The binding site on the DUF4265 domain-containing protein from unclassified Frigoribacterium posed a mixed chemical problem. Its strands and loops set aromatic rings among charged side chains and backbone groups, so a binder had to cover nonpolar surface without leaving buried polar atoms unpaired. A 90-residue minibinder was edited against this site, and each design was compared with the best so far, termed the baseline. All structures were modelled, and the effects on binding were estimates untested by experiment.

Target sequence: MSSGAPRGMARLWPFKRRDAKVPGVGGGTVRTEASEAVEGATHVKVRVLLDQEDGWPDTESEGLWALPLISGDYRLENTPFFAFGMSNGDEVAVSSDADGVLWVSGVVWRRGRMTVRIITSDRDDSLEGILAEFAPLGVTGEGFQQFRLLSFDLGPESDVPAAKRLLAHGAASGRWEYEEADVSDAWLAL

Starting binder: SRREELEARRAELQQEQYDLYKEIKELADKNPELPALPVSPADMKRIMVNVLMGLEGEGVELDPELKEALEALQAAIAEEEAVDAELAAA

Modelled complex:
Amino acid sequence: MSSGAPRGMARLWPFKRRDAKVPGVGGGTVRTEASEAVEGATHVKVRVLLDQEDGWPDTESEGLWALPLISGDYRLENTPFFAFGMSNGDEVAVSSDADGVLWVSGVVWRRGRMTVRIITSDRDDSLEGILAEFAPLGVTGEGFQQFRLLSFDLGPESDVPAAKRLLAHGAASGRWEYEEADVSDAWLAL
Amino acid sequence: SRREELEARRAELQQEQYDLYKEIKELADKNPELPALPVSPADMKRIMVNVLMGLEGEGVELDPELKEALEALQAAIAEEEAVDAELAAA
């Protein structure tokens, strides 16, 4: 009875394998002013190297959209599905490899958004329905249907206490499991 | 130089992919019967095929506007892969 296979057993194990790095306590400092994007800059793909364990996540790296900044760093422009310790809007350092692939090397400035993710446990739940439950709380997100995964993006517009209560209630009632991929000290204190 | 031309083309294709992603998300958000679509750049090609095959294999017809945008995204990703291959060979 393996925790990871056969499939249909998207166990909660992967969500807790990073205990050595406290979720939401990543590198970088939160700043009140965002760095300026390069004038005329286009969005580029950057990649984050992932720690895989027992085949999870199902990829060695994750691509994210980013916008180059005048500082030479990059601003993330979507919420990660797998990466920990970074959120939409964060400013990251990047290095290019020999093939021109842009790799995130660290979070330079945190921009104050949070990343929380769920994997649904209830076959009657749809990702779209769950997104609709969170939307009134000022929480948006993206789904990864293949894994029944939602990655939530929370910011200053979000009703954070209500969102945390809804997450906890859903977990207690068996609707989903969740992970706090990148959360603030205020979130943790709730 | 040829390398500079390829790098410029890659940048154009990545911006096109970003614009298509936003369009696809807007179209998908208007239809509550559609599954949420992932946004990861690294997985877009594989995920697009899975979405299309899964929905049509289940008898769900995609909105033509959404299907066109998904196909355009798939094409842009494929062209970017060809550009990347040429850059790596140089």
């Amino acid at each position: 009875m393996s925790s990871g296979a056969p499939r249909g057993m998207a166990r909660l194990w992967p969500f807790k394998r990073r205990d050595a790095k406290v979720p939401g306590v990543g590198g970088g400092t939160v700043r009140t002013e965002a760095s300026e994007a390069v004038e005329g800059a286009t969005h580029v793909k950057v990649r984050v190297l992932l720690d895989q364990e027992d085949g999870w996540p199902d990829t060695e790296s994750e691509g994210l959209w980013a916008l180059p900044l005048i500082s030479g760093d990059y601003r993330l422009e979507n919420t990660p599905f797998f990466a920990f310790g970074m959120s939409n809007g964060d400013e990251v350092a990047v290095s290019s490899d020999a093939d021109g692939v842009l790799w995130v090397s660290g979070v330079v400035w945190r921009r104050g958004r949070m990343t929380v993710r769920i994997i649904t446990s209830d076959r009657d739940d749809s990702l779209e329905g769950i997104l609709a439950e969170f939307a009134p709380l000022g929480v948006t997100g993206e789904g990864f249907q293949q894994f029944r995964l939602l990655s939530f993006d929370l910011g200053p517009e979000s009703d954070v206490p209500a969102a945390k209560r809804l997450l906890a209630h859903g977990a207690a009632s068996g609707r989903w499991e969740y992970e706090e991929a990148d959360v603030s000290d205020a979130w943790l204190a709730l | 130089s040829r390398r500079e031309e390829l790098e410029a083309r890659r940048a154009e294709l990545q911006q096109e992919q970003y614009d298509l992603y936003k369009e696809i998300k807007e179209l998908a958000d208007k239809n509550p019967e559609l599954p949420a679509l992932p946004v990861s750049p690294a997985d877009m090609k594989r995920i697009m095929v899975n979405v299309l095959m899964g929905l049509e294999g289940e008898g769900v017809e995609l909105d033509p506007e959404l299907k066109e945008a998904l196909e355009a995204l798939q094409a842009a990703i494929a062209e970017e892969e060809a550009v990347d291959a040429e850059l790596a060979a140089a």

## Design 1

Tyr18Gln+Leu34Tyr removed a helix 1 ring that lay against target His43 and Trp65, and changed a loop leucine that grazed target Glu128. With these edits introduced, binding was predicted to weaken sharply. No reliable pose emerged, possibly because glutamine could not replace the aromatic packing.

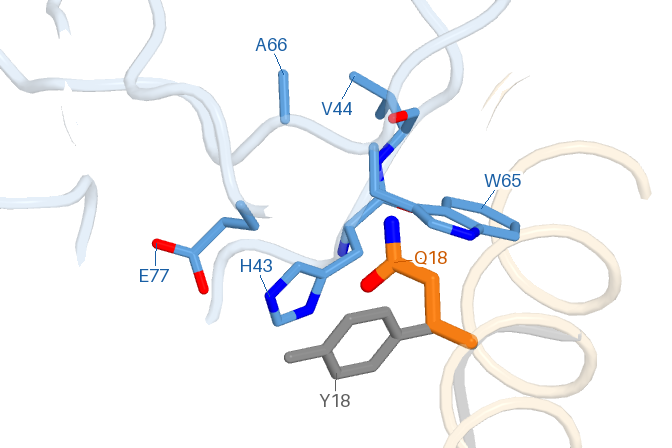
Tyr18Gln on the baseline pose, with the old side chain gray, the new one orange, and target residues including His43 and Trp65 blue. Each close-up shows one of several predicted models, with close polar atoms joined by dashes; some don't hold up in repeat predictions, and the text doesn't count them.

## Design 2

Lys25Phe+Ala36Thr+Val39Leu replaced the helix 1 lysine paired with target Glu142 and two loop residues whose backbones hydrogen-bonded to target Glu128 and Trp65, respectively. The computed effect was strongly unfavorable. The binder could not be placed with confidence, and leaving a carboxylate beside a nonpolar ring may have contributed.

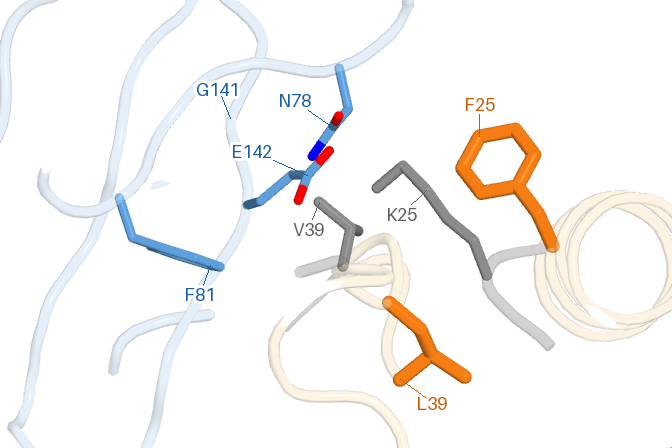
Val39Leu and Lys25Phe with target Asn78, Phe81 and Glu142.

## Design 3

Gln15Trp+Pro35Lys+Pro38Trp changed a helix 1 glutamine that hydrogen-bonded to target His43, and loop prolines resting on target Gln145 and Phe81. Predicted affinity fell far below the baseline. No dependable complex was obtained; lost hydrogen bonds and a looser loop were both plausible causes.

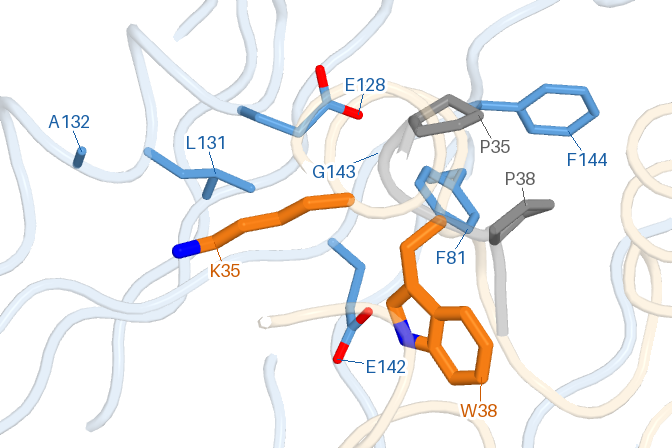
Pro38Trp and Pro35Lys on the baseline pose, with target Phe81, Glu128 and Phe144.

## Design 4

Ala42Lys+Asp43Asn altered two peripheral loop residues, the alanine skimming target Arg47, Glu62 and Gly63, and the aspartate target Phe82 and Phe144. This binder was expected to hold the target far worse than the baseline. Its pose was uncertain, but both edits shifted charge in the positive direction, perhaps unhelpfully near target Arg47.

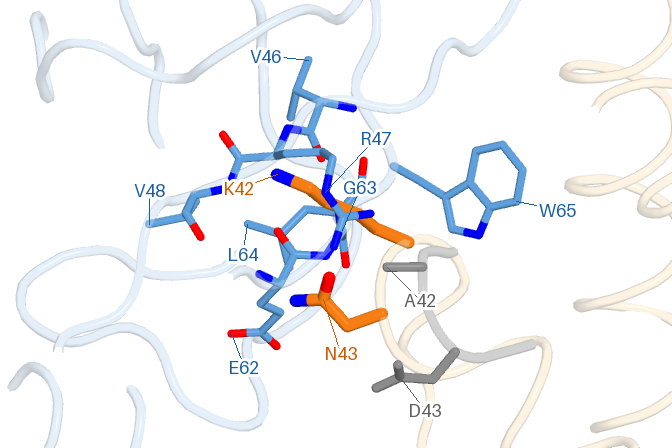
Ala42Lys and Asp43Asn on the baseline pose, with target Arg47, Glu62 and Gly63.

## Design 5

Gln14Phe+Pro41Ile+Leu52Ile replaced a helix 1 amide bonded to the target Lys45 backbone, a loop proline nestled against target Lys45 and Gly63 through Trp65, and a helix 2 leucine without lasting contact. Once these edits were made, modelled binding weakened greatly. No pose was convincing, possibly because phenylalanine could not satisfy the strand's backbone.

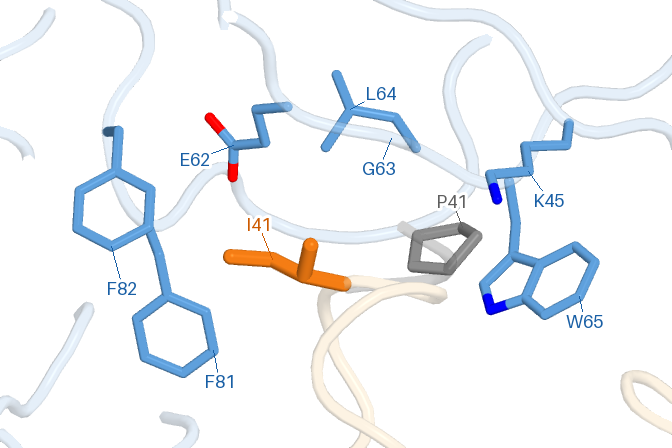
Pro41Ile with target Lys45, Gly63, Leu64 and Trp65.

## Design 6

Gln17Met+Pro38Tyr+Ala88His changed a helix 1 glutamine that hydrogen-bonded to target Lys45 and touched Trp65, the proline on target Phe81, and a helix 3 alanine near target Asp99. The prediction was unfavorable. Met17 retained only the Trp65 contact. Tyr38 met target Leu127, Leu131 and Gly143 and bonded to the Glu128 backbone, while His88 bonded to target Asp99. These gains apparently did not offset the lost Lys45 bond, the lost Phe81 contact and reduced packing by binder Val39.

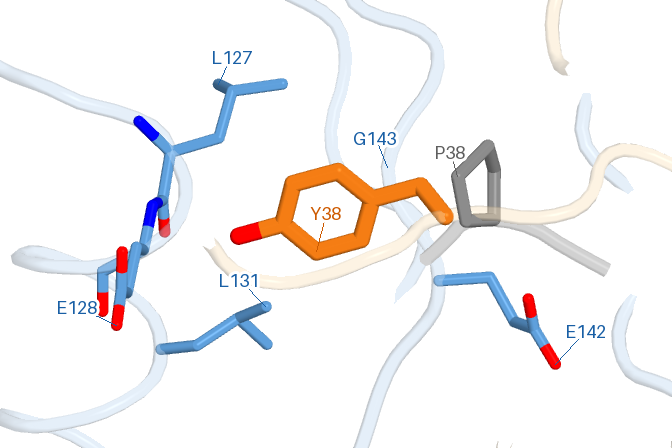
Pro38Tyr with target Leu127, Glu128 and Leu131, the old binder laid onto the new pose.

## Design 7

Arg10Leu+Tyr21Phe+Leu37Val involved only glancing contacts: helix 1 Arg10 with target Asp99 and Gly100, Tyr21 with target Trp65 and Glu142, and loop Leu37 with target Glu142 and Gly143. Computed affinity was greatly diminished versus the baseline. No credible pose remained, which such faint contacts did not explain.

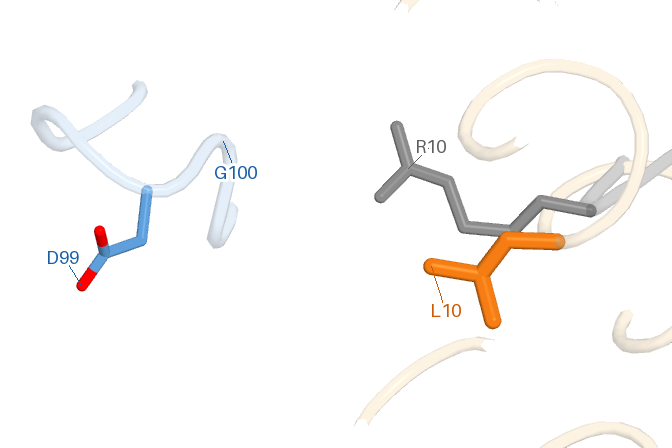
Arg10Leu with target Asp99 and Gly100.

## Design 8

Tyr18Ser+Ala36Gln removed the ring on target His43 and Trp65 and enlarged the alanine against target Gly143. The resulting binder was predicted to attach far less well than the baseline. Its placement was unresolved, again consistent with a need for the ring, although crowding by Gln36 was also possible.

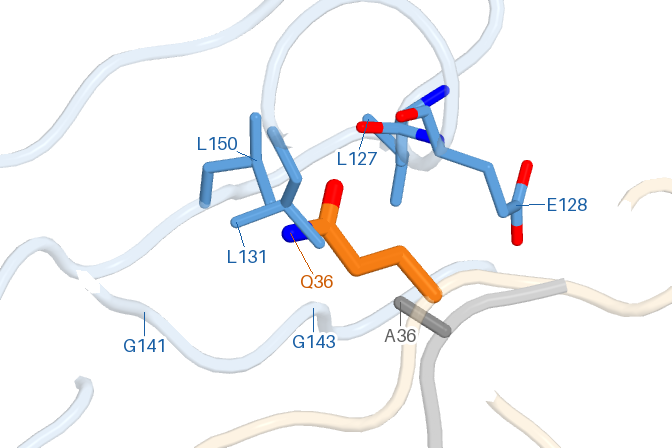
Ala36Gln on the baseline pose, with target Leu127, Glu128 and Gly143.

## Design 9

Gln15Tyr+Pro35Tyr replaced the glutamine on target Thr42 and His43 and the proline on target Gln145. With both tyrosines present, binding was expected to weaken markedly. Modelling gave no trustworthy pose, perhaps because tyrosine could not reproduce the amide's bonds to both the backbone and side chain of His43.

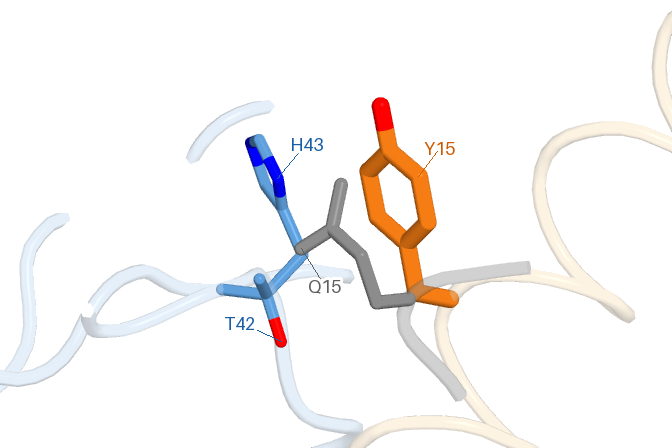
Gln15Tyr with target Thr42 and His43.

## Design 10

Arg10Lys+Gln15Ile+Leu37Met changed the same partner of target His43, along with residues brushing target Asp99 and Glu142. The modelled effect was highly unfavorable. No secure pose was found. Isoleucine's side chain cannot hydrogen-bond, a likely cost, though inseparable from the other edits.

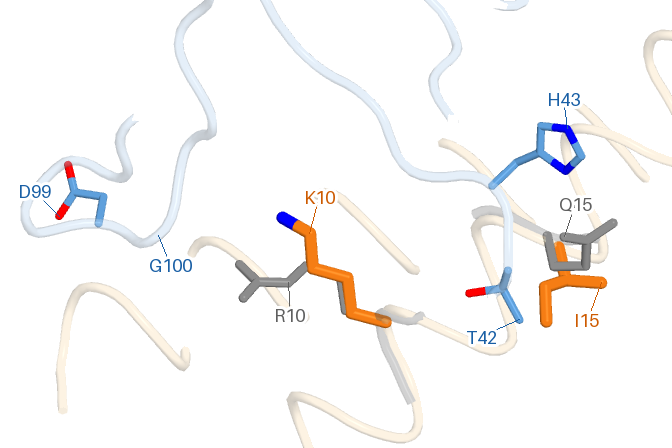
Gln15Ile and Arg10Lys on the baseline pose, with target Thr42, His43 and Asp99.

## Design 11

Lys25Tyr+Ala42Met replaced the salt-bridge partner of target Glu142 and the alanine beside target Gly63. Predicted affinity dropped steeply from the baseline. Without a reliable pose, loss of charge could not be distinguished from crowding in the loop.

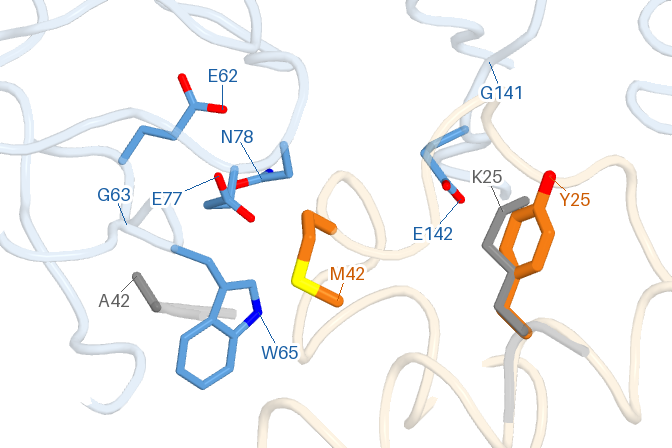
Ala42Met and Lys25Tyr on the baseline pose, with target Gly63, Trp65 and Glu142.

## Design 12

Tyr18Phe+Leu87Ile took the hydroxyl off the ring against target His43 and Trp65 and changed a helix 3 leucine lacking steady contact. This binder was predicted to hold the target far better than the baseline, and replaced it.

Phe18 kept both partners, Ile87 reached target Asp99, and binder Tyr21 settled onto target Trp65. Binder Lys25 lost its salt bridge, and Val39 its packing against target Asn78 and Glu142. Phenylalanine may have preserved the packing unavailable to glutamine or serine while avoiding the cost of desolvating a hydroxyl, but neither edit was tested alone.

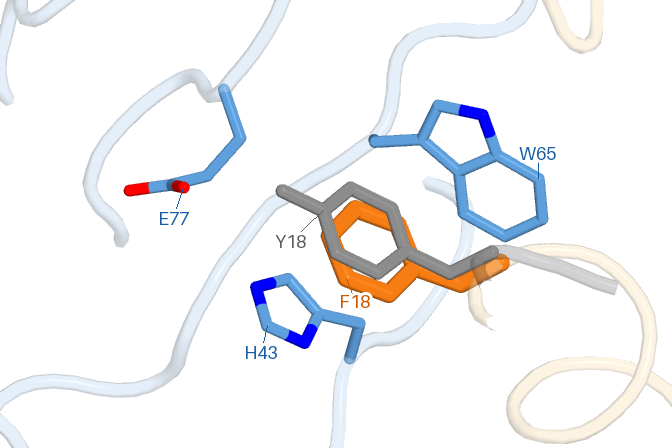
Tyr18Phe with target His43, Trp65 and Glu77.

## Design 13

Val39Ile+Pro41Ser+Ile47Glu changed the valine now grazing target Glu142, the proline on target Lys45 and Gly63 through Trp65, and a helix 2 isoleucine skimming target Gln146. With these edits introduced, computed binding improved greatly, and all three entered the baseline.

The Ile39 backbone bonded to target Glu142, Ser41 lay against target Phe81, and Glu47 made no lasting contact. Binder Ala42 occupied the proline's former patch and gained a backbone hydrogen bond to target Lys45. Removing the proline's constraint may have let the loop shift to present its backbone better.

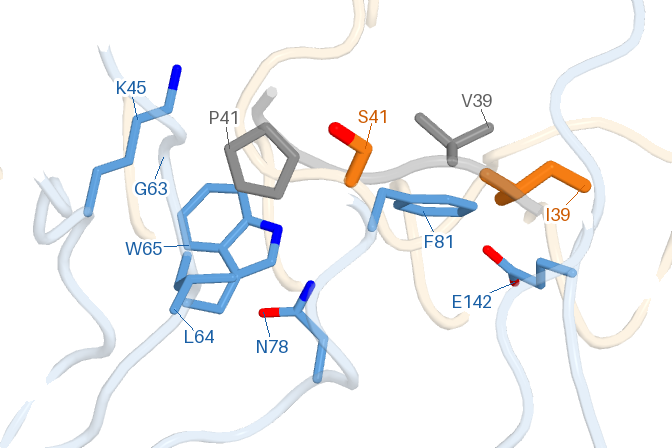
Pro41Ser and Val39Ile with target Lys45, Trp65, Phe81 and Glu142.

## Design 14

Pro38Asp+Ser41Val replaced the proline against target Phe81 and Phe144 and the serine on Phe81. The predicted effect was strongly unfavorable. Val41 stayed on Phe81, but Asp38 merely brushed target Gly143, and binder Ile39 lost its backbone bond. A carboxylate probably suited this aromatic patch poorly; branching at position 41 had also accompanied the decline in design 5.

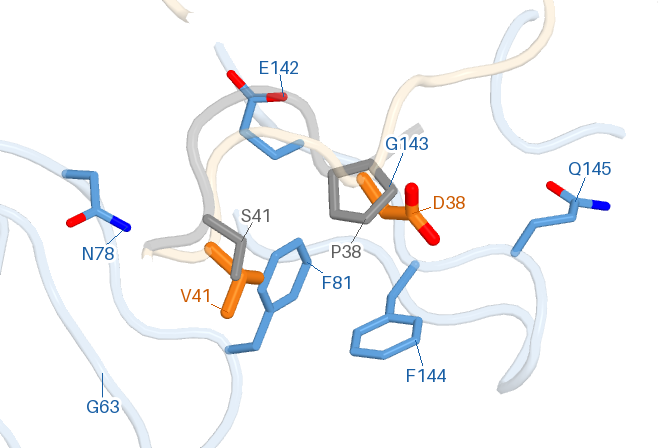
Pro38Asp and Ser41Val with target Phe81, Gly143 and Phe144.

## Design 15

Gln17Asn+Pro35Lys shortened the side chain bonded to target Lys45 and replaced a proline lightly touching target Glu128 and Gln145. Modelled affinity was much diminished versus the baseline. Asn17 still touched target Trp65 but lost the Lys45 bond, presumably for lack of reach. Lys35 found no steady partner, and the binder Ala36 backbone released target Glu128 and Gln145, suggesting that proline had organized this segment.

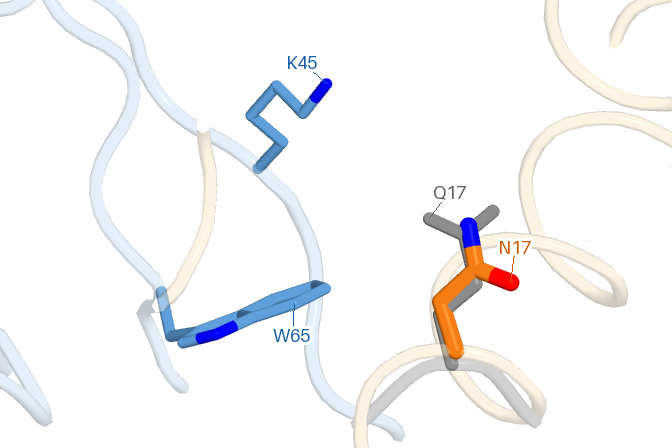
Gln17Asn with target Lys45 and Trp65.

## Design 16

Arg3Glu+Leu37Lys reversed the charge of a helix 1 arginine that bonded to the target Ala98 backbone and lay on Asp99, and replaced a leucine grazing target Glu142, Gly143 and Gln145. This binder was expected to adhere far worse than the baseline. Glu3 disengaged, plausibly repelled by Asp99, while Lys37 touched target Glu128. Binder Gln17 and Ala36 lost hydrogen bonds, Tyr21 exchanged target Trp65 for Glu142, and the binder's own Lys45 approached the like-charged target Lys45.

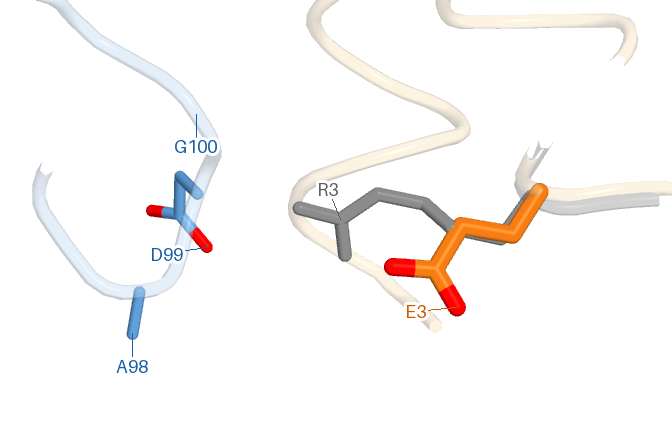
Arg3Glu with target Ala98, Asp99 and Gly100.

## Design 17

Tyr21Ser+Ala42Trp+Ala88His changed the tyrosine on target Trp65, the alanine on target Lys45 and Gly63 through Trp65, and the alanine near target Asp99. With these edits, binding was predicted to stay about the same, and the baseline was kept. Trp42 covered the same patch, reached target Arg47 and bonded to the Leu64 backbone. Ser21 and His88 had no steady partners. Binder Gln14, Gln15 and Phe18 gained packing, while Arg3 and Arg10 released the target's Asp99 loop, so gains and losses may have cancelled.

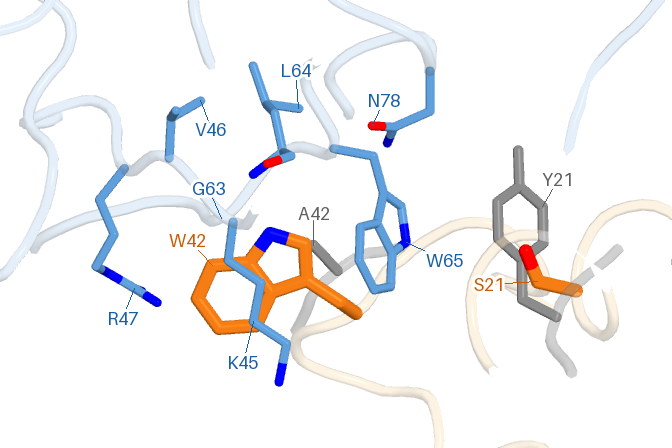
Ala42Trp and Tyr21Ser with target Lys45, Arg47, Leu64 and Trp65.

## Final design

The best design carried Tyr18Phe+Val39Ile+Pro41Ser+Ile47Glu+Leu87Ile. Its interface was confidently modelled, and its predicted binding far exceeded that of the starting binder.

Final binder: SRREELEARRAELQQEQFDLYKEIKELADKNPELPALPISSADMKREMVNVLMGLEGEGVELDPELKEALEALQAAIAEEEAVDAEIAAA

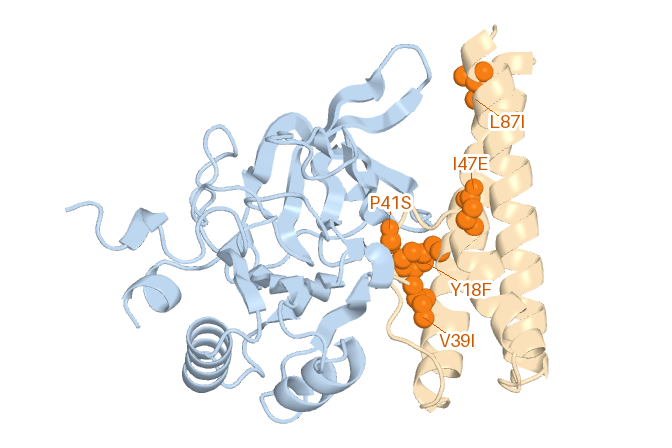
The final complex, with the target pale blue, the binder pale orange and the edited side chains as orange spheres.

Because edits came in groups, preferences at single positions remained inferences. On helix 1, the predictions favored phenylalanine at position 18 against target His43 and Trp65, with glutamines at 14, 15 and 17 bonding to target His43 and Lys45. Binder Arg3, Arg10 and Ile87 engaged the target's Asp99 loop. In the final model, binder Lys25, Asp43 and Glu80 formed salt bridges with target Glu142, Arg47 and Lys45, respectively.

In the binder loop, the predictions favored proline at 35, proline at 38 against target Phe81 and Phe144, and isoleucine at 39 together with serine at 41, leaving positions 36, 39, 40 and 42 to hydrogen-bond through their backbones. In that setting, position 42 accommodated alanine or tryptophan. The predictions argued against non-aromatic polar residues at 18, replacement of the three glutamines, an acid at 3, charge or large rings at 38, and branched hydrophobic side chains at 41.